A lone cysteine sits on a strand of the target, a BLUF domain-containing protein from Phyllobacteriaceae. With nearby strand residues and one face of a helix, it forms a largely hydrophobic site bordered by charged side chains.

Target sequence: MALELVRLAYVSTLQPRIDASDLTELIEKAAAFNKTQDITGVLAIEGHRICQILEGPSDSVKKLYASIQKDSRHHGVTTIENRPIAKTAFESWGMAKRNMVDMVVYALTT

The first working design is an 84-residue minibinder that meets this site with two helices: DVNTDNMPPKERREYAKRFVILMYYVLGDKVILERSGGVVIAFVKINEEDFKRVYEAFKRRYPKIETRVSKDGEDWVLTIIIRN

Predicted structure:
Amino acid sequence: MALELVRLAYVSTLQPRIDASDLTELIEKAAAFNKTQDITGVLAIEGHRICQILEGPSDSVKKLYASIQKDSRHHGVTTIENRPIAKTAFESWGMAKRNMVDMVVYALTT
Amino acid sequence: DVNTDNMPPKERREYAKRFVILMYYVLGDKVILERSGGVVIAFVKINEEDFKRVYEAFKRRYPKIETRVSKDGEDWVLTIIIRN
């Protein structure tokens, strides 16, 4: 029985009436939960566009992603990448907030 | 881990296309994406600081994927060309 690590990247769009500033508490709660599940990653929000990269144990990431897909605060959740990895690239437990150029660079270097 | 040189060429091109689609989606109007005859071309127009970061990272990961660099005013344009 081997613990498989995965990297999952997705993009989505915030509902029109949701502002990025309204998500602070949700982001903090998600980061705390992710830390308990050995999930790390980065998140960028620009206007209503969202990009997130998640890394961690396959089952944990899969469960988290299912929950993300059901969240009514955004729509158009589209998987960009979902692949096994040998090790995680992000050293911080939980989640760090980044801009979109950072996300592009992370996709290239991790 | 970063470099794709040992990857089969077709697989490398597919990974590069996924990355270009990510850029198109997240960078918005900074990216123009053209597709014709199995060729994918992305034009990425960004400031000098961001260009240096993206270009250096891209060349390290995809050294065998064709790129061109040009300047448009104070911005730089990275052109990524993915041929079949």

All structures and binding effects here are computed predictions, not measurements. Substitutions always refer to the binder.

## Candidate 1

Which is predicted to bind more strongly, the L27W, G28D, R61L candidate or the working design?

The working design, by far. Its Leu27, on helix 1, rests against target Met100 and Val104, loop residue Gly28 grazes target Arg49, and Arg61, on helix 2, meets target Leu108. The candidate cannot be placed reliably, so crowding by tryptophan is only one possible cause.

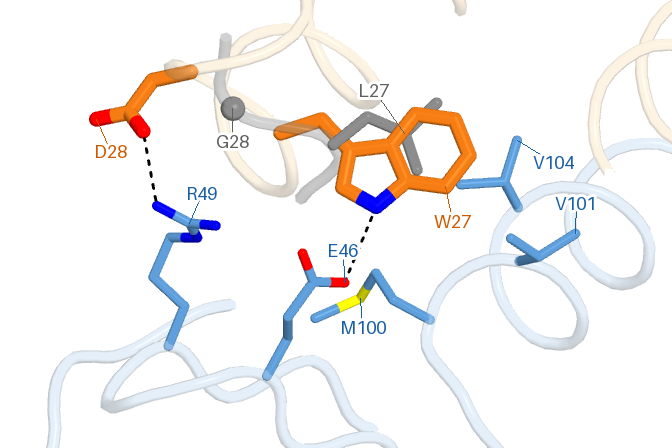
L27W and G28D near target Arg49, Met100 and Val104, with old side chains gray, new ones orange and target residues blue. Here and below, any dashes link polar atoms that lie close in one sampled model; the description keeps to bonds found in a majority of the models.

## Candidate 2

With Y25E, F58R and R61L, is the binder expected to hold the target as well as before?

No, far less well. Beforehand, Tyr25 on helix 1 touches target Val11 and hydrogen-bonds to target Thr13, while Phe58 and Arg61 on helix 2 lie against target Leu108. No dependable pose emerges afterward. Placing charges beside hydrophobic residues may be costly, but no substitution is isolated.

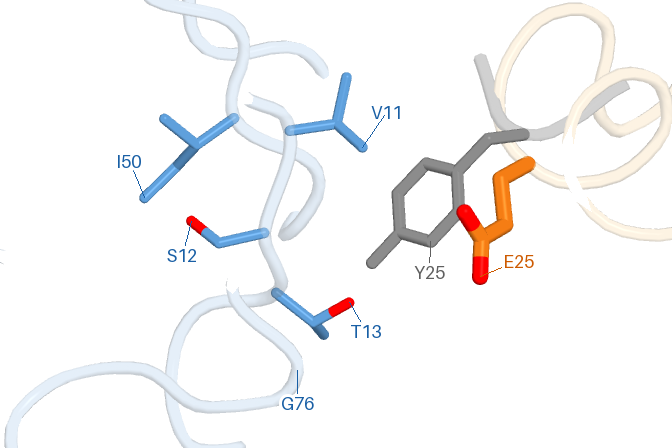
Y25E near target Val11, Ser12 and Thr13.

## Candidate 3

Is the N6G, Y25F candidate modelled as a stronger binder than the working design, or a weaker one?

Neither; they look equivalent. Binder loop position 6 makes no lasting contact either way. The new Phe25 keeps target Val11 and touches target Ser12, suggesting that the lost tyrosine hydrogen bond matters little. Neither substitution is kept.

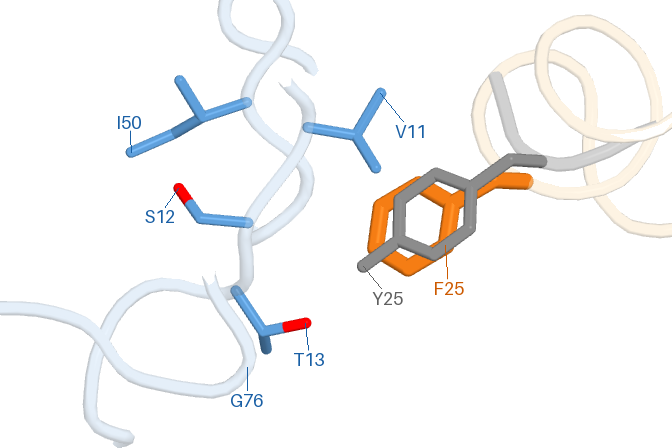
Y25F beside target Val11, Ser12 and Thr13.

## Candidate 4

Are R53M and R61Q together predicted to improve on the working design?

No, they are a step backward. Arg53 on helix 2 forms a salt bridge with target Asp102 and leans on target Val105, whereas methionine only brushes them. Binder Gln61 retains target Leu108 but loses a hydrogen bond to the target's Thr110 backbone. These polar losses plausibly outweigh contacts gained along helix 1.

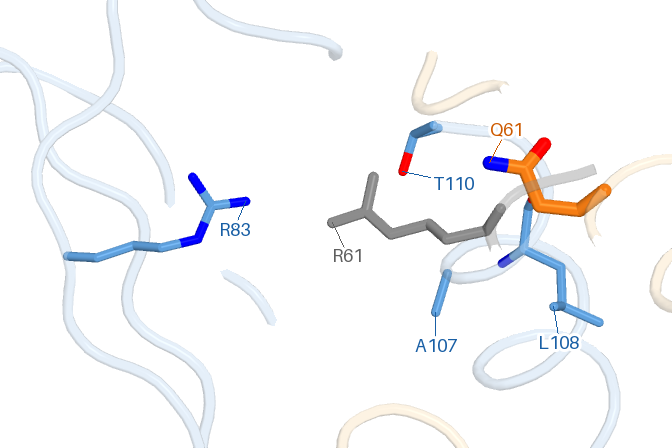
R61Q near target Arg83, Leu108 and Thr110.

## Candidate 5

Does F58W weaken predicted binding?

No, it is about equivalent, and Phe58 stays. Either ring sits against target Leu108, so this helix 2 position seems to have room for a larger aromatic. A new hydrogen bond from binder Arg61 to the target's Ala107 backbone brings no evident benefit.

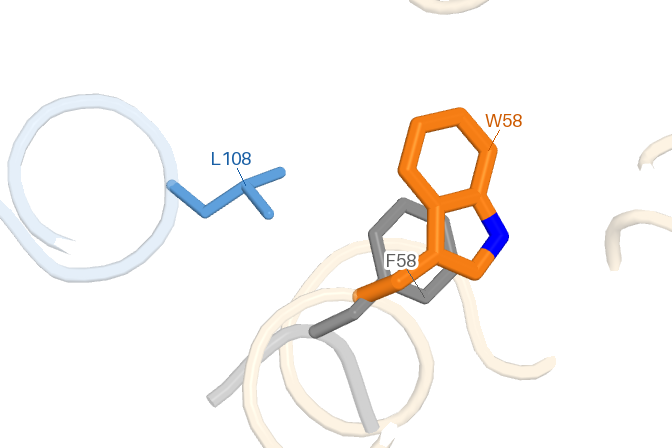
F58W beside target Leu108.

## Candidate 6

How does V26H rank against the working design in predicted binding?

Far below it. Val26 on helix 1 nestles against the target's cysteine, Cys51, and its Met100. With histidine there, the binder finds no convincing placement. A larger, polar ring probably suits this hydrophobic patch poorly.

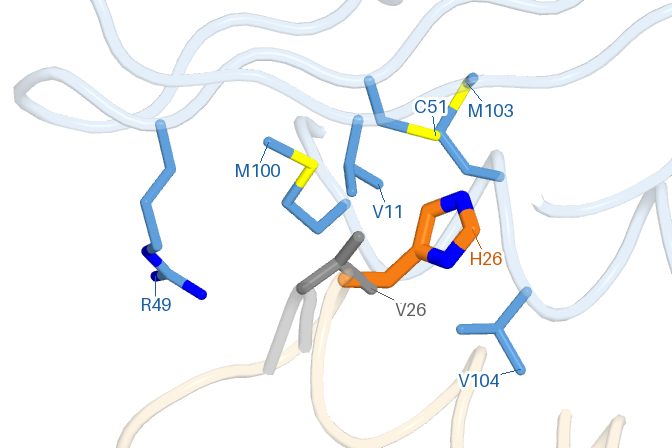
V26H among target Cys51, Met100, Met103 and Val104.

## Candidate 7

Is the Y25E, L27F candidate expected to hold on as well as the working design?

No, it holds less well. Binder Glu25 preserves the contacts with target Val11 and Thr13, but Phe27 trades target Met100 and Val104 for Val101. Binder Phe19 and Met23 also lose target Val104. Looser packing along helix 1 may explain the decline, though either substitution could contribute.

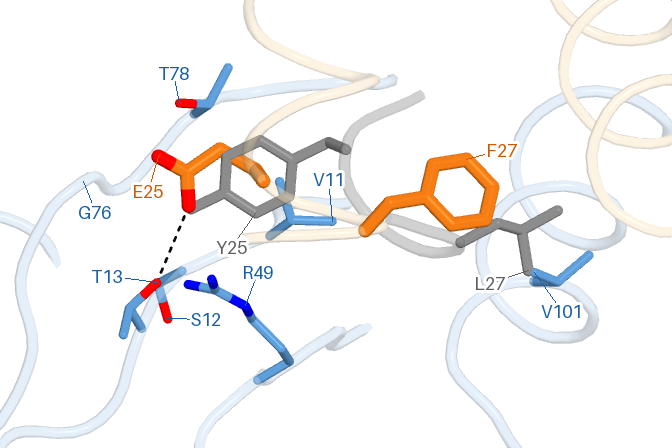
Y25E and L27F near target Val11, Thr13 and Val101.

## Candidate 8

Which better describes predicted binding with V2Q and V54Q, stronger or weaker?

Much weaker. Binder Val2, in a loop, only skims target Thr109, while Val54 on helix 2 presses against target Val104. The candidate has no reliable pose. A longer, polar side chain at that valine-to-valine contact is the likelier cause, although the two substitutions are not separated.

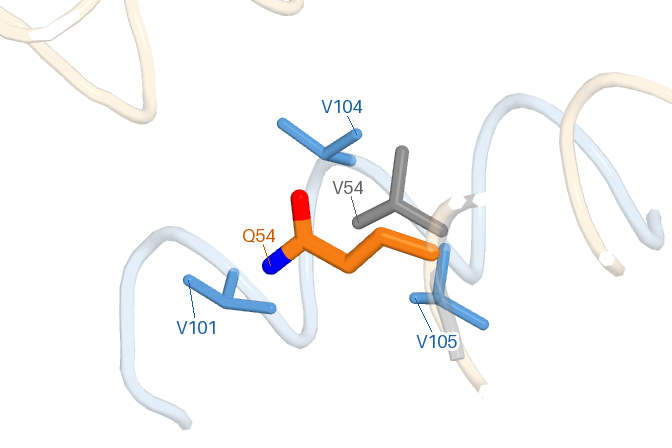
V54Q, laid onto the earlier design's pose, near target Val101, Val104 and Val105.

## Candidate 9

Is the V26F, R53I candidate predicted to be an improvement?

No, it is a setback. Binder Phe26 keeps target Cys51 and exchanges target Met100 for the target's Ile53, Met103 and Val104. The pose shifts, and binder Val54 and Tyr62 lose their packing. R53I also removes the salt bridge to target Asp102, so excess bulk, lost charge or both may be responsible.

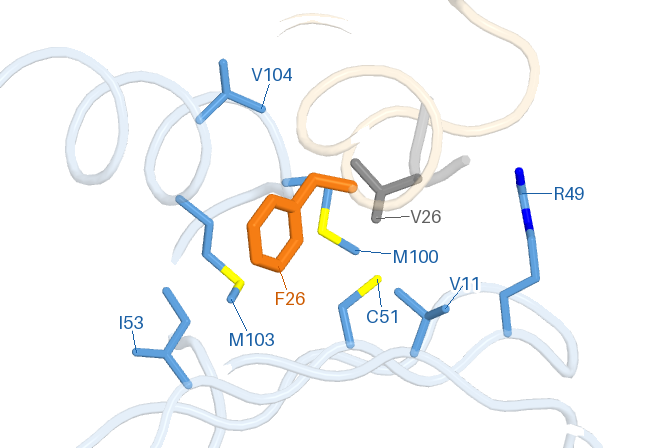
V26F among target Cys51, Ile53, Met103 and Val104.

## Candidate 10

Does V2I make the modelled binding weaker?

Not weaker, just equivalent, so Val2 remains. Valine scarcely reaches target Thr109 and isoleucine makes no consistent contact, as befits a loop position at the fringe of the interface.

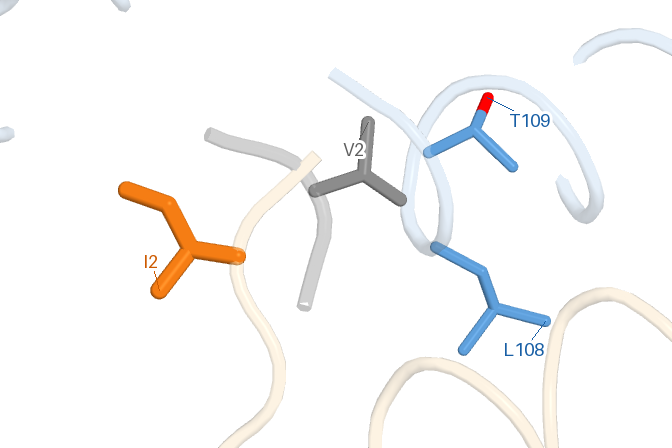
V2I near target Leu108 and Thr109.

## Candidate 11

Which is computed to bind more strongly, L22F or the working design?

The candidate does. Leu22 on helix 1 touches target Ile80; phenylalanine keeps that contact and extends to target Val11, Cys51, Val104 and Ala107. The ring appears to fill space between the target's strands and helix. Binder Tyr25 also gains a hydrogen bond to the target's Ser12 backbone. L22F is carried forward.

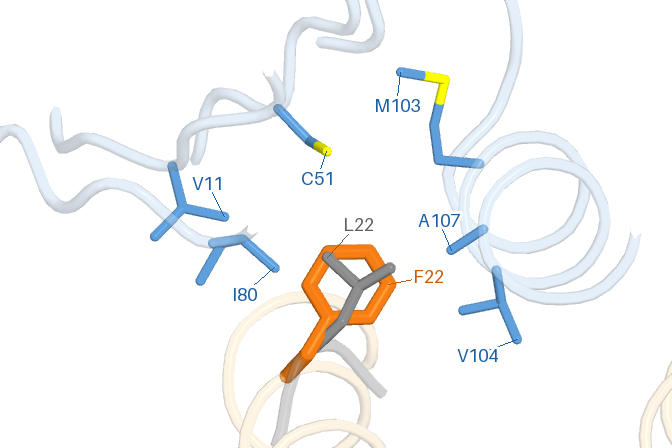
L22F among target Val11, Cys51, Ile80, Val104 and Ala107.

## Candidate 12

With D1S, F19D and I46L, is the binder predicted to hold on as well as before?

Yes, and even better. Binder Ser1 gains a contact with target Thr109, and Leu46, on a binder strand, just reaches target Val101. On helix 1, Asp19 keeps target Leu108 but gives up phenylalanine's contacts with target Val104 and Ala107.

Nearby, binder Met23, Tyr25 and Val26 gain target Leu108, Ile80 and Val104 respectively, while some packing on target Val11 and Cys51 disappears. The helix may settle more favorably, but no single substitution earns the credit. All three join the working design.

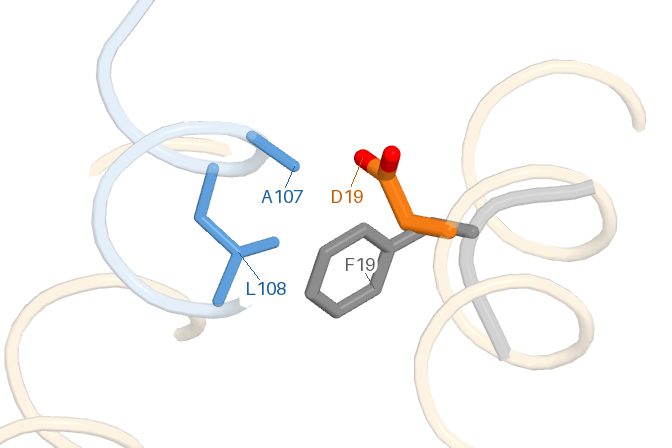
F19D near target Ala107 and Leu108, with the old binder laid onto the new pose.

## Candidate 13

Do F22K and Y25R give a stronger predicted binder, or a weaker one?

A stronger one. Binder Lys22 surrenders the ring's contacts with target Ile53, Val104 and Ala107, but stays on target Ile80 and forms a salt bridge with target Glu81. Binder Arg25, like tyrosine, lies along target Thr78 and Ile80. Long, positively charged side chains may suit this edge by combining packing with attraction to the glutamate. Both substitutions are carried forward.

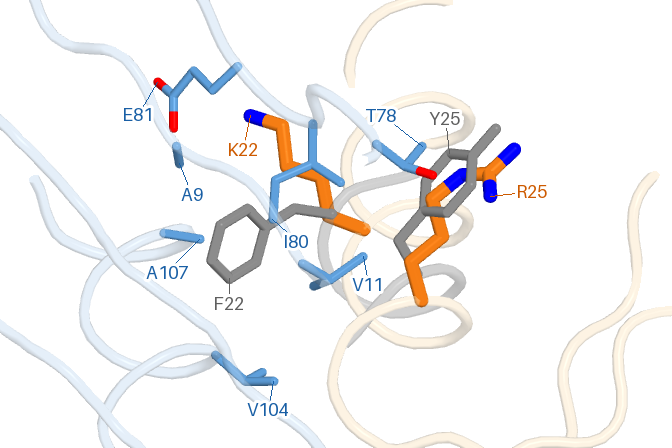
F22K and Y25R near target Thr78, Ile80 and Glu81.

## Candidate 14

Is V26A expected to improve on the working design?

No, it is a large step backward. Alanine keeps the backbone hydrogen bond to target Arg49 but loses valine's packing against target Cys51, Met100 and Val104. The shorter side chain probably leaves a hydrophobic gap, for which a new contact between binder Arg25 and target Val11 does not compensate.

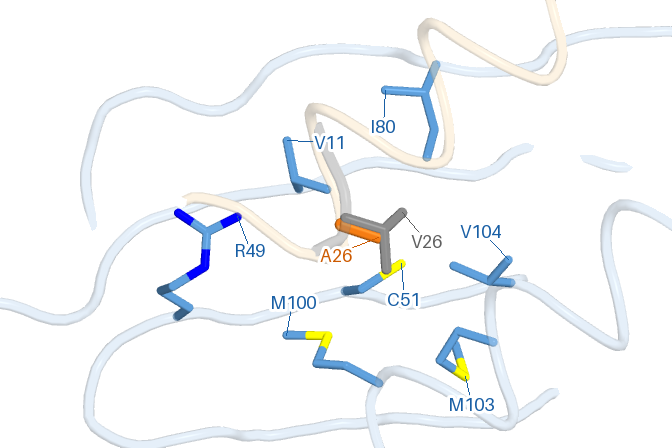
V26A among target Arg49, Cys51, Met100 and Val104.

## Candidate 15

Do R25F, L27W and A57L weaken computed binding?

Yes, greatly. Binder Phe25 keeps target Ile80 but loses Thr78, and Trp27 touches the same residues as leucine did. On helix 2, Leu57 meets target Val105 and Thr109, where alanine met Leu108. Binder Lys22 and Val54 lose hydrophobic contacts, and Val26 loses its hydrogen bond, suggesting that the added bulk unseats the helices.

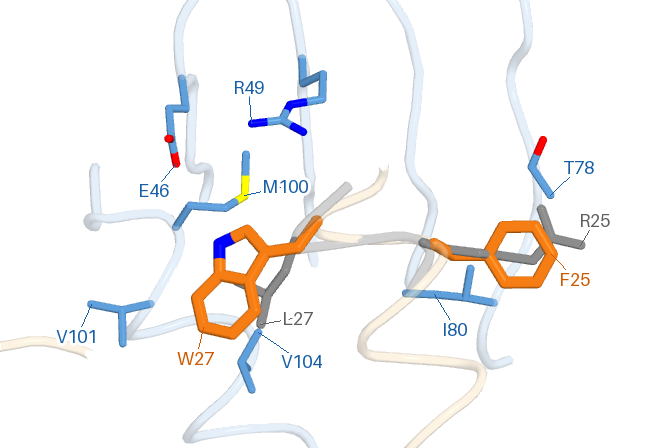
L27W and R25F near target Thr78, Ile80, Met100 and Val104.

## Candidate 16

Which has the stronger predicted binding, the V2F, K22F, F43Y candidate or the working design?

Neither; they look equivalent, and the working design stands. Binder Phe2 and strand residue Tyr43 make no lasting target contact. Binder Phe22 regains target Ile53, Val104 and Ala107 at the cost of the bridge to target Glu81, and binder Lys30 loses its bridge to target Glu46. Packing may roughly offset charge pairing here.

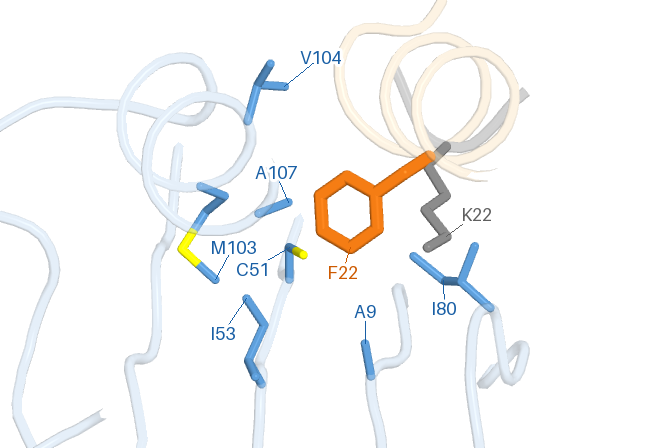
K22F among target Ile53, Ile80, Val104 and Ala107.

## Candidate 17

Is L46I expected to hold the target as well as before?

Yes, just as well, and Leu46 stays. Restoring isoleucine removes only a glancing contact with target Val101. This hints that the gain in candidate 12 owes more to D1S, F19D or both.

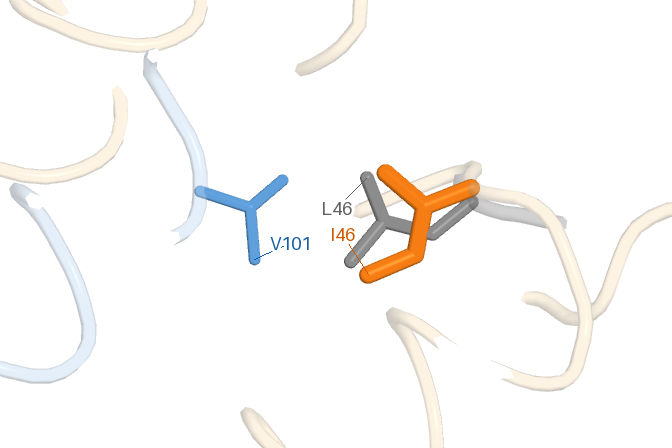
L46I near target Val101.

## Candidate 18

Is the D19M, R61L candidate modelled as stronger or weaker?

Neither; it binds about equally and is not adopted. Binder Met19 adds target Ala107, while Leu61 stays on target Leu108 but loses arginine's hydrogen bonds to the backbone of both residues. Binder Lys22 and Met23 also lose some packing, so gains and losses may cancel.

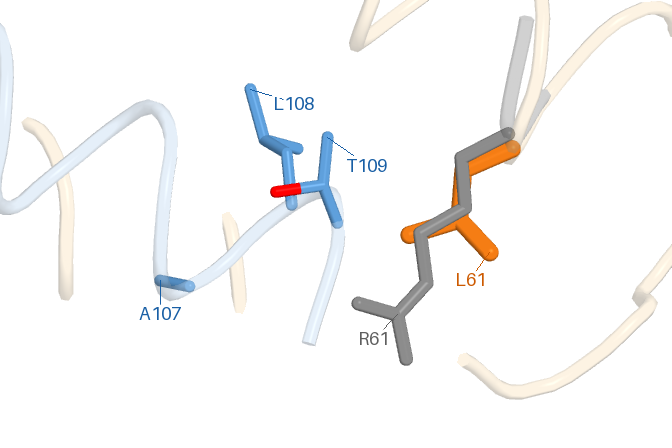
R61L near target Ala107, Leu108 and Thr109.

## Candidate 19

Are R25Y and V26A together a predicted improvement?

No, they are a major setback. Binder Tyr25 adds target Val11 and a backbone hydrogen bond to target Arg49, but Ala26 again loses target Cys51, Met100 and Val104. Since V26A alone causes a large decline, it is probably the main cause here.

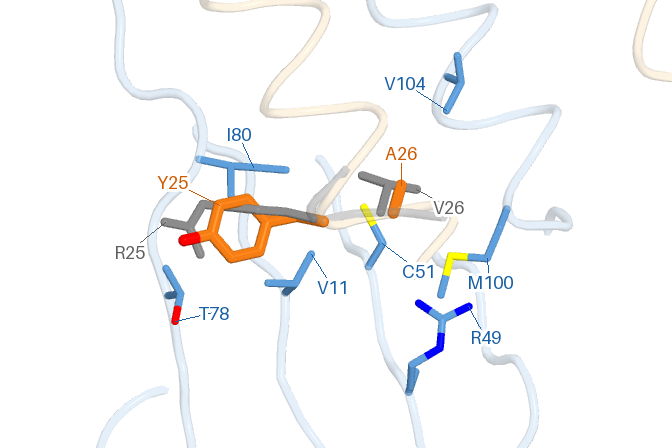
V26A and R25Y near target Val11, Arg49, Cys51 and Met100.

## What the target favors

Candidate 13 is the best overall, with far stronger predicted binding than the start, from which it differs by D1S, F19D, L22K, Y25R and I46L.

Final sequence: SVNTDNMPPKERREYAKRDVIKMYRVLGDKVILERSGGVVIAFVKLNEEDFKRVYEAFKRRYPKIETRVSKDGEDWVLTIIIRN

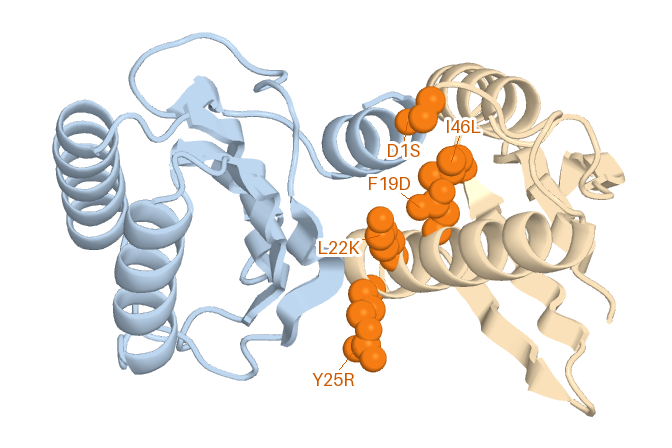
The whole final complex, with the target pale blue, the binder pale orange and side chains that differ from the start as orange spheres.

The predictions favor a closely fitted hydrophobic center. Binder Val26, against target Cys51, Met100 and Val104, is the clearest case, since alanine and histidine each fare far worse. Combined substitutions also support keeping binder Leu27 and Val54 against target Val104. Beside target Leu108, binder position 57 remains a small alanine, and position 58 accepts phenylalanine or tryptophan.

The rim allows more choice. Binder position 22 does well with phenylalanine spanning the hydrophobic surface or, alongside Arg25, with lysine pairing with target Glu81. Binder Arg53 seems worth keeping opposite target Asp102, as both candidates lacking it decline, and Lys30 supplies another salt bridge, to target Glu46. Binder positions 19 and 61 tolerate charged or hydrophobic side chains.

For strong predicted binding, avoid shrinking binder Val26, putting polar groups into the hydrophobic center, or adding bulk around binder positions 26, 27 and 57.